# Mutating a minibinder against a bacterial diphosphokinase

The starting design is a 63-residue minibinder with two helices, modelled against 2-amino-4-hydroxy-6-hydroxymethyldihydropteridine diphosphokinase from a Peregrinibacteria bacterium.

Target sequence: MKKVYLGLGSNLGDRGRNLQEALVLLERWGVKIVRSSSIYETEPWGYLDQDWFFNMVVEGETELSPEELLQATQAIERALKRVKKIHLGPRTMDIDILFYGDMVMDKPELKIPHHGIADRKSVLVPLNEIAPDFVHPILKKSIGELLSTCSDTFIVNLHD

Starting binder sequence: MKKKKSKEEILKELEEAFDDFMEEIKEFFPEEIKKGKSPDDILFTAAIMFEVFVMDIIDELSQ

Predicted structure:
Amino acid sequence: MKKVYLGLGSNLGDRGRNLQEALVLLERWGVKIVRSSSIYETEPWGYLDQDWFFNMVVEGETELSPEELLQATQAIERALKRVKKIHLGPRTMDIDILFYGDMVMDKPELKIPHHGIADRKSVLVPLNEIAPDFVHPILKKSIGELLSTCSDTFIVNLHD
Amino acid sequence: MKKKKSKEEILKELEEAFDDFMEEIKEFFPEEIKKGKSPDDILFTAAIMFEVFVMDIIDELSQ
């Protein structure tokens, strides 16, 4: 079993339910959830006209390879996104592989650690809740240190 | 107070949901084949799509 950290986000439909469904599917399809952060409501990035996100991070254990884990997360994202939105309303689900043990991998379709960790409070805040002492294998800084030096000004609020 | 759906309404909704999902699957398979995905990878994703579909149907019928 390898320790993994996954970032989850949803900004359409019942965002809390979407996150819960993703956790159920992760458990069924190869990722044992060991620890979950609280849910945070976060400001969307850039000039995109998007609704606000619910974001969370989970610590999991898996026997899946990095490539198999990517396939599972992408399959769950597609299944929850549904191509025809009219029947059950819109849903979104983003599942990012943040860390896979202390592995460093840089392939066109799979970068581990995830490239956006150090720059996004929507990732660092929930990750700091559950793993403040985890050391980034490239940057050689703990999550707590990365959060303390992060210049991201986007709003991140704890959701009740 | 929630209003119970008739057996006829439930059966019609179920039939429409299955037809809609089958159209989704019919679009999904050719797209994944065109991307060069293996049969095992395609079936893995389809299995998850079926599970989500069943979860959605159960939720709808649990009104």

Helix 2 makes most of the contacts. Its F44, T45, A47, I48, M49 and V52 cover a largely nonpolar target patch that includes L25, W29, A72, A75, I76, A79 and L80. Around the rim, binder E24, E51, D56 and D59 form salt bridges with target arginines.

All structures and effects here are computed: a predicted interface score, rather than an experiment, decides how each mutant compares with the current lead, the best design so far. Mutations always refer to the binder.

## F28->L and M49->L

The predicted effect is neutral, so the starting design remains the current lead. L28 rests against target R78 as the phenylalanine does, while L49 keeps methionine's contact with target A79 and adds R78. Leucine seems an adequate nonpolar substitute in this pose.

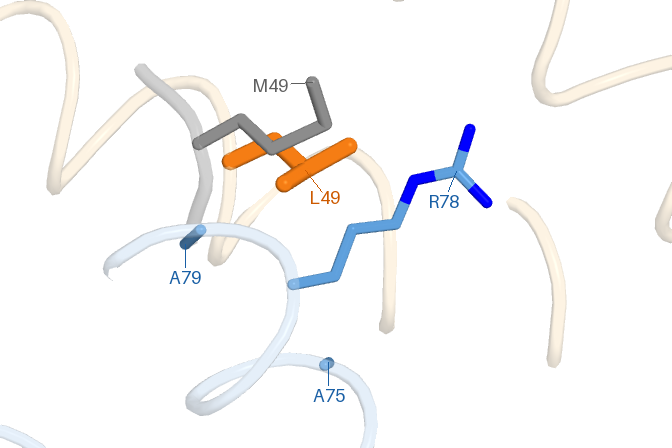
M49->L near target A75, R78 and A79, with the old side chain gray, the new one orange and target residues blue. Throughout, dashed lines are the polar contacts of just the one model drawn; a bond that most other predictions lack is treated as absent in the text.

## E51->Q and D56->Q

This mutant is inferior by the score. Q51 keeps the hydrogen bond to target W29 but loses the salt bridge to R28. Q56 trades salt bridges with target R82 and R91 for a hydrogen bond to R82. Neutral amides probably complement this positive rim less well.

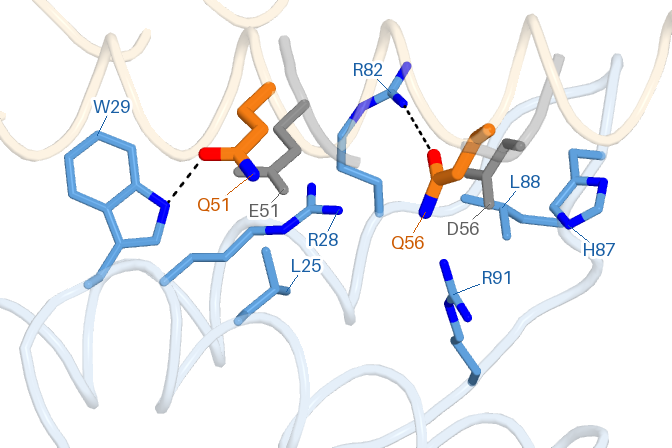
E51->Q and D56->Q with target R28, W29, R82 and R91.

## D20->N and I48->M

The score is essentially unchanged, and neither mutation is kept. Position 20 only grazes the target in either form. M48 retains isoleucine's contacts with target W29, A75 and I76 and adds A79, suggesting that a flexible nonpolar chain also fits.

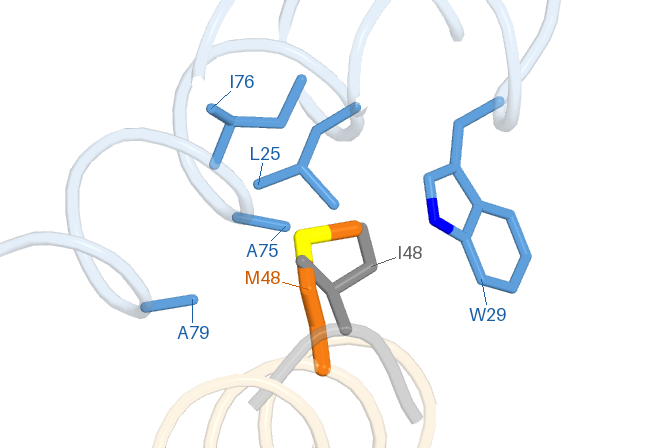
I48->M among target W29, A75, I76 and A79.

## E23->L and D56->E

The predicted effect is negative. Position 23 has no lasting contact before or after. The longer E56 keeps the salt bridges to target R82 and R91 and gains another to K84, so the contacts do not explain the decline.

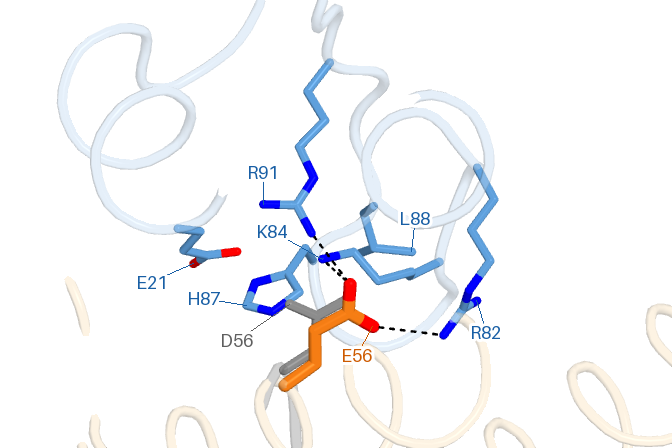
D56->E near target R82, K84 and R91.

## E51->F and V52->T

By the model, this mutant is less likely to bind. F51 lies against target L25, R28 and W29 but cannot form glutamate's salt bridge or hydrogen bond. The more polar T52 keeps target A79 while losing L25 and L80. Either loss could be responsible.

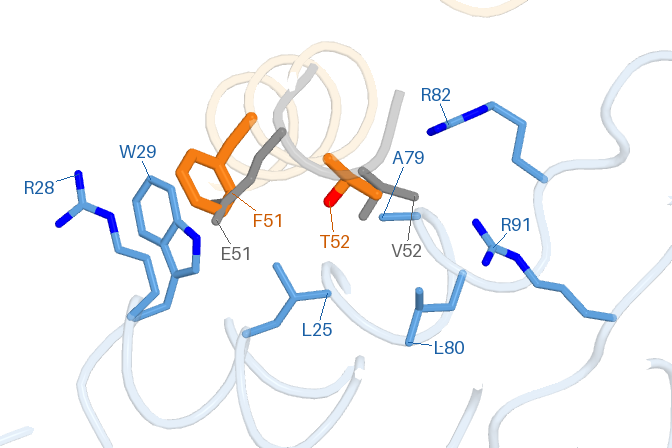
E51->F and V52->T with target L25, R28, W29, A79 and L80.

## D40->K and F44->M

This mutant is superior by the score and becomes the current lead. Position 40 makes no steady contact as either residue. M44 keeps phenylalanine's contacts with target W29 and A72 but leaves Q71. Elsewhere, binder K37 gains hydrogen bonds to target Q71 and Q74, and binder E24 a salt bridge to R78. Flexible methionine may let the binder settle differently, but neither mutation is tested alone.

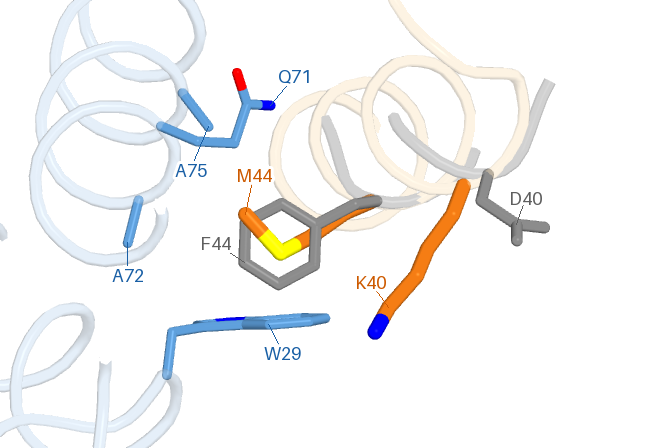
F44->M and D40->K with target W29, Q71, A72 and A75.

## K5->L and E24->K

The predicted effect is strongly negative. Position 5 stays clear of the interface. K24 loses glutamate's salt bridge to target R78 and merely brushes R82 and V83. Placing a positive charge among these arginines is the likelier cause.

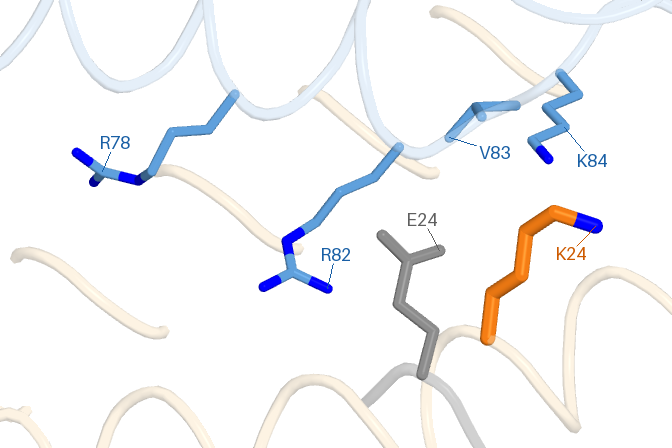
E24->K near target R78, R82 and V83.

## K37->I and D41->S

The mutant is inferior by the score. I37 gives up lysine's hydrogen bonds to target Q71 and Q74, while S41 leaves Q71 to bond with R78. The pose shifts, pairing binder E31 and E32 with target R82 and R78, but this apparently fails to compensate.

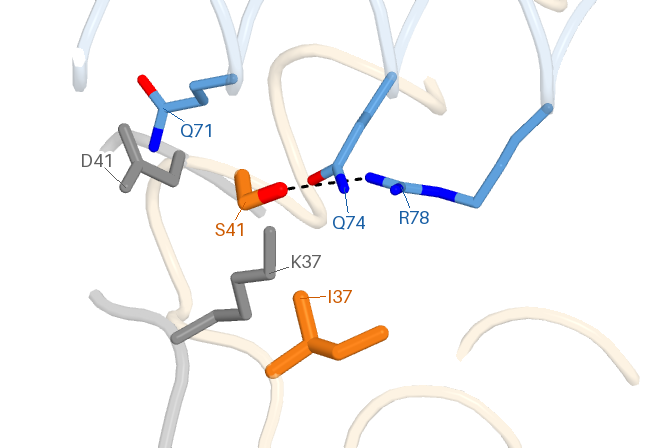
K37->I and D41->S with target Q71, Q74 and R78.

## T45->V and D59->H

The model makes this mutant more likely to bind, and it becomes the current lead. V45 loses threonine's hydrogen bond to target Q71 but still touches A75 and R78. H59 stays against target R17, giving up a salt bridge but also removing a negative charge near target E21. Less polar packing or relieved repulsion could each help.

The pose also shifts: binder F28 and E31 now meet target R82, and binder E32 pairs with R78. The inferior preceding mutant gains these same contacts, so they do not guarantee improvement.

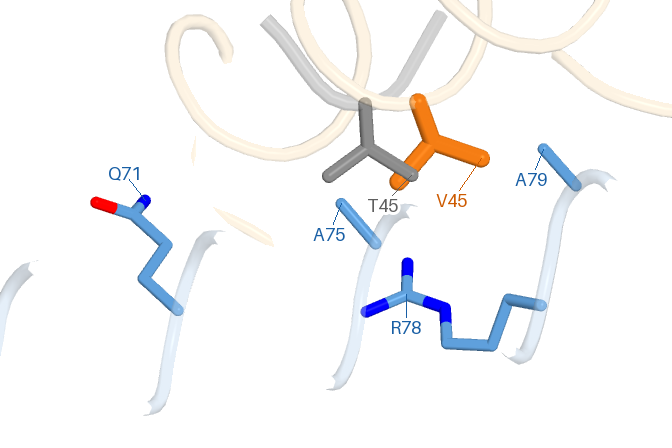
T45->V beside target Q71, A75, R78 and A79.

## K2->H and M22->E

The predicted effect is negligible, and the current lead stands. Neither position engages the target before or after mutation, which probably explains the tolerance.

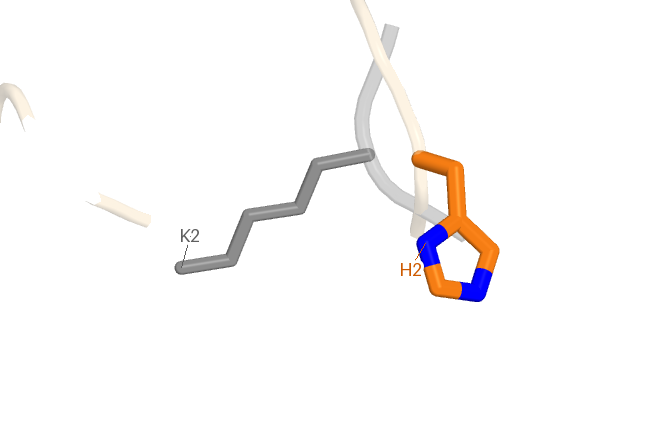
K2->H, with no target residue close enough to draw.

## E24->W and V52->R

This mutant is far less likely to bind, by the model, which cannot place it with confidence. In the current lead, E24 pairs with target R82 and V52 nestles against target L80 and V83. A long, charged arginine plausibly disrupts that nonpolar site, although the bulky tryptophan may contribute.

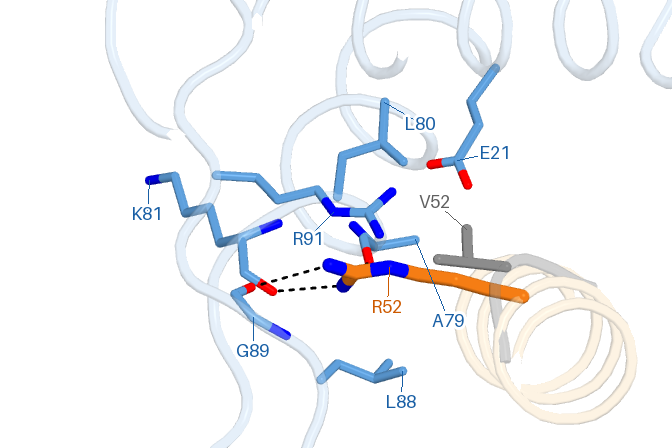
V52->R near target A79, L80 and R91.

## F29->I and A47->S

The predicted effect is positive, making this the current lead. Position 29 has no steady target contact in either form, and S47 touches target W29 just as alanine does. Binder V52 gains contact with target A79. A subtle repacking is possible, but the contacts offer no clear explanation.

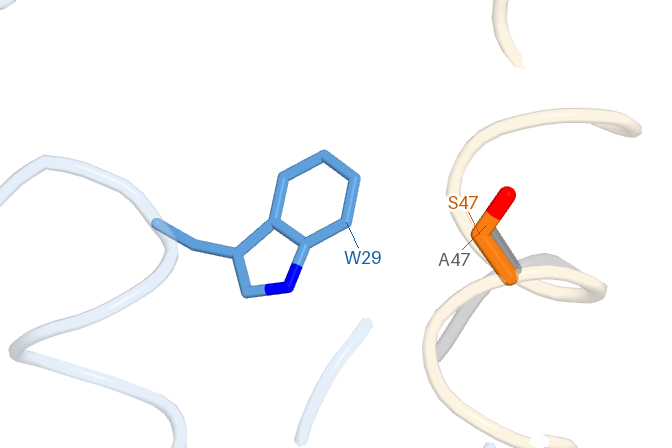
A47->S beside target W29.

## E32->I and K37->A

By the score, this mutant is far inferior. I32 loses the salt bridge to target R78 and only skims Q71. A37 removes a positive charge near that arginine, yet makes no contact itself. The pose shifts and binder E31 abandons target R82 for R78, suggesting that E32 helps hold helix 1 in place.

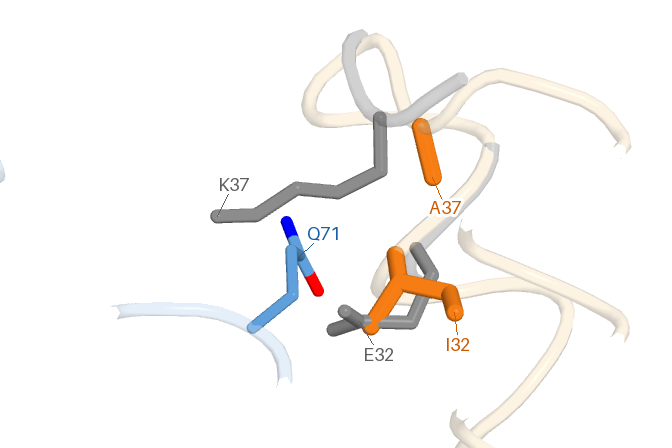
E32->I and K37->A near target Q71, with the old binder laid onto the new pose.

## M1->H and D41->I

The predicted effect is strongly negative. Position 1 remains away from the target. I41 touches target Q71 without aspartate's hydrogen bond, and binder F28, E31 and E32 lose their contacts with target R82 and R78. The rigid, branched isoleucine may fit poorly here.

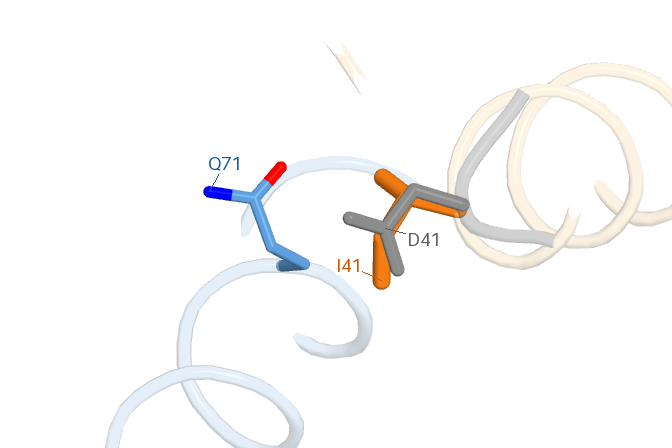
D41->I beside target Q71, with the old binder laid onto the new pose.

## M1->H and K4->P

This mutant is level with the current lead by the score and is not kept. Both positions lie in the terminal loop, without steady target contacts. Since M1->H is tolerated here, D41->I probably causes the preceding decline.

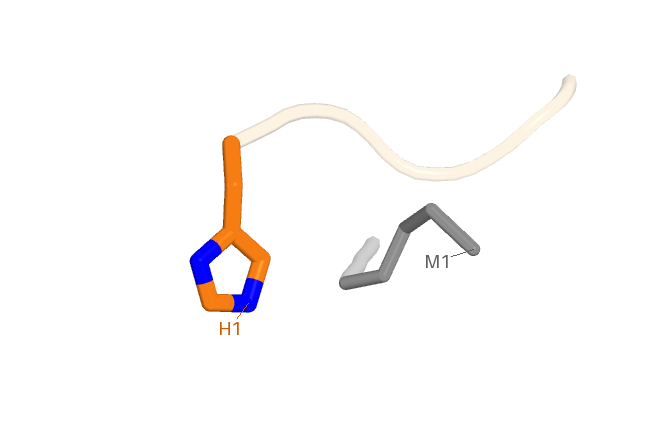
M1->H, with the old binder laid onto the new pose and no target residue close enough to draw.

## E13->N and M49->L

The model rates this mutant less likely to bind. N13 settles against target H87, which glutamate only grazes. L49 keeps target A79 but loses methionine's reach to R82 and V83, and binder F28 and E31 also leave R82. Leucine is tolerated in the starting pose, so methionine's length may matter only in the shifted one.

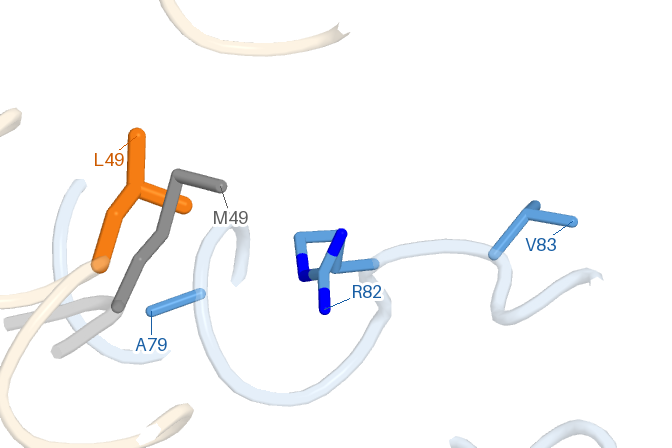
M49->L with target A79, R82 and V83.

## K5->Q and E13->G

The predicted effect is neutral, leaving the current lead in place. Position 5 still makes no contact, and G13 gives up only marginal contacts with target I86 and H87. The glutamate appears dispensable, which points toward M49->L in the preceding mutant.

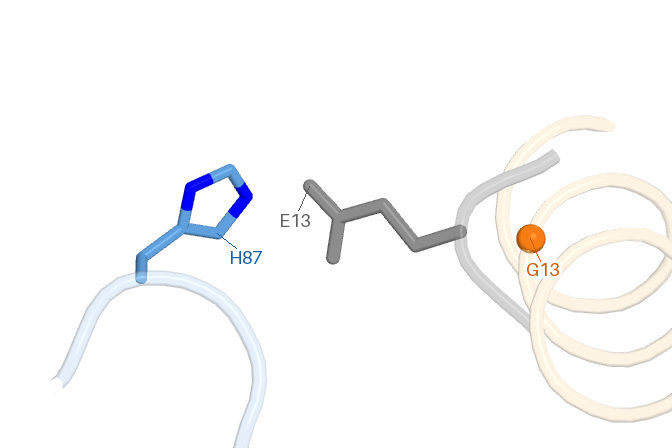
E13->G near target H87.

## E24->S and D41->M

The score barely moves, and neither mutation is adopted. Position 24 now only skirts target R82, whether glutamate or serine. M41 touches target Q71 in place of aspartate's hydrogen bond. That bond therefore seems optional, and isoleucine's problem is more likely its shape.

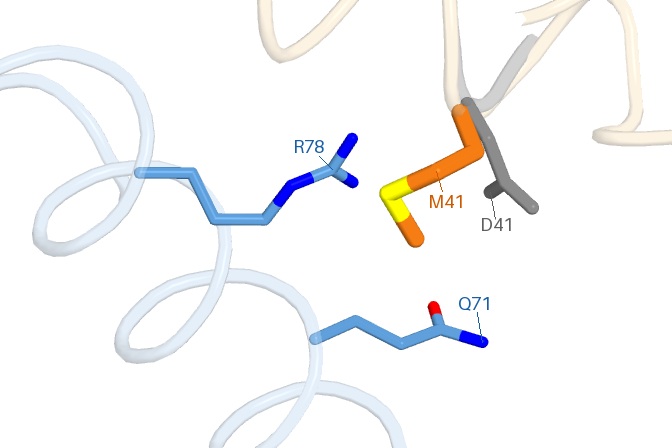
D41->M near target Q71 and R78.

## K37->Y and I48->W

This mutant is far inferior by the score. Y37 lies against target R78, removing the like-charge pairing. W48 gains target A72 but loses L25 and A79, while binder S47 loses its contact and E51 its hydrogen bond with target W29. Tryptophan is probably too bulky here, although every mutant that replaces K37 also fares worse.

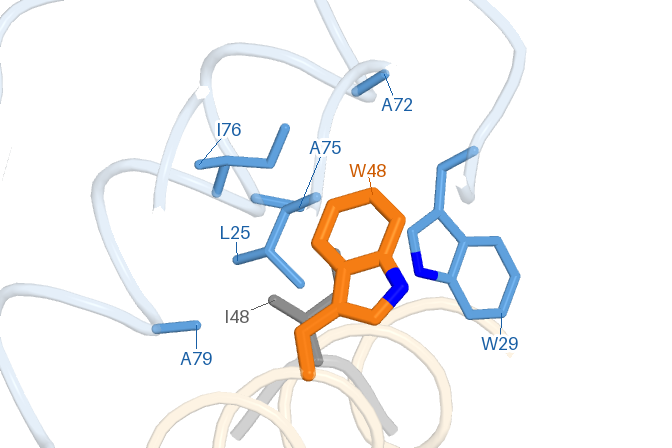
I48->W among target L25, W29, A72, A75, I76 and A79.

## The resulting design

The best design carries F29->I, D40->K, F44->M, T45->V, A47->S and D59->H. It is far superior to the start by the score, and its predicted interface is confident.

Final binder sequence: MKKKKSKEEILKELEEAFDDFMEEIKEFIPEEIKKGKSPKDILMVASIMFEVFVMDIIHELSQ

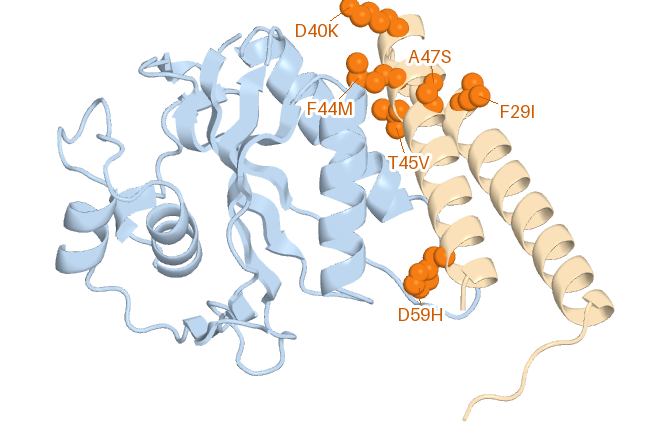
The whole final complex, with the target pale blue, the binder pale orange and side chains that differ from the start as orange spheres.

## What this target wants

The predictions favor medium-sized nonpolar side chains along helix 2. Binder M44, V45, I48, M49, V52 and M55 cover the target surface formed by L25, W29, A75, I76, A79, L80 and V83. Methionine is also tolerated at 48, and seems preferable to leucine at 49 in the final pose.

At the rim, the model favors acids facing target arginines: binder E31 with R82, E32 with R78, E51 with R28 and D56 with R91. Binder E51 also hydrogen-bonds to target W29. Position 41 accepts aspartate or methionine beside target Q71, and binder H59 meets target R17 without placing an acid near E21.

The predictions disfavor designs with tryptophan at 48, threonine or arginine at 52, isoleucine or serine at 41, lysine or tryptophan at 24, or replacements of E32, K37, E51 or D56. Because mutations come in pairs, these individual assignments remain inferences. Changes near the binder's N-terminus appear to offer little.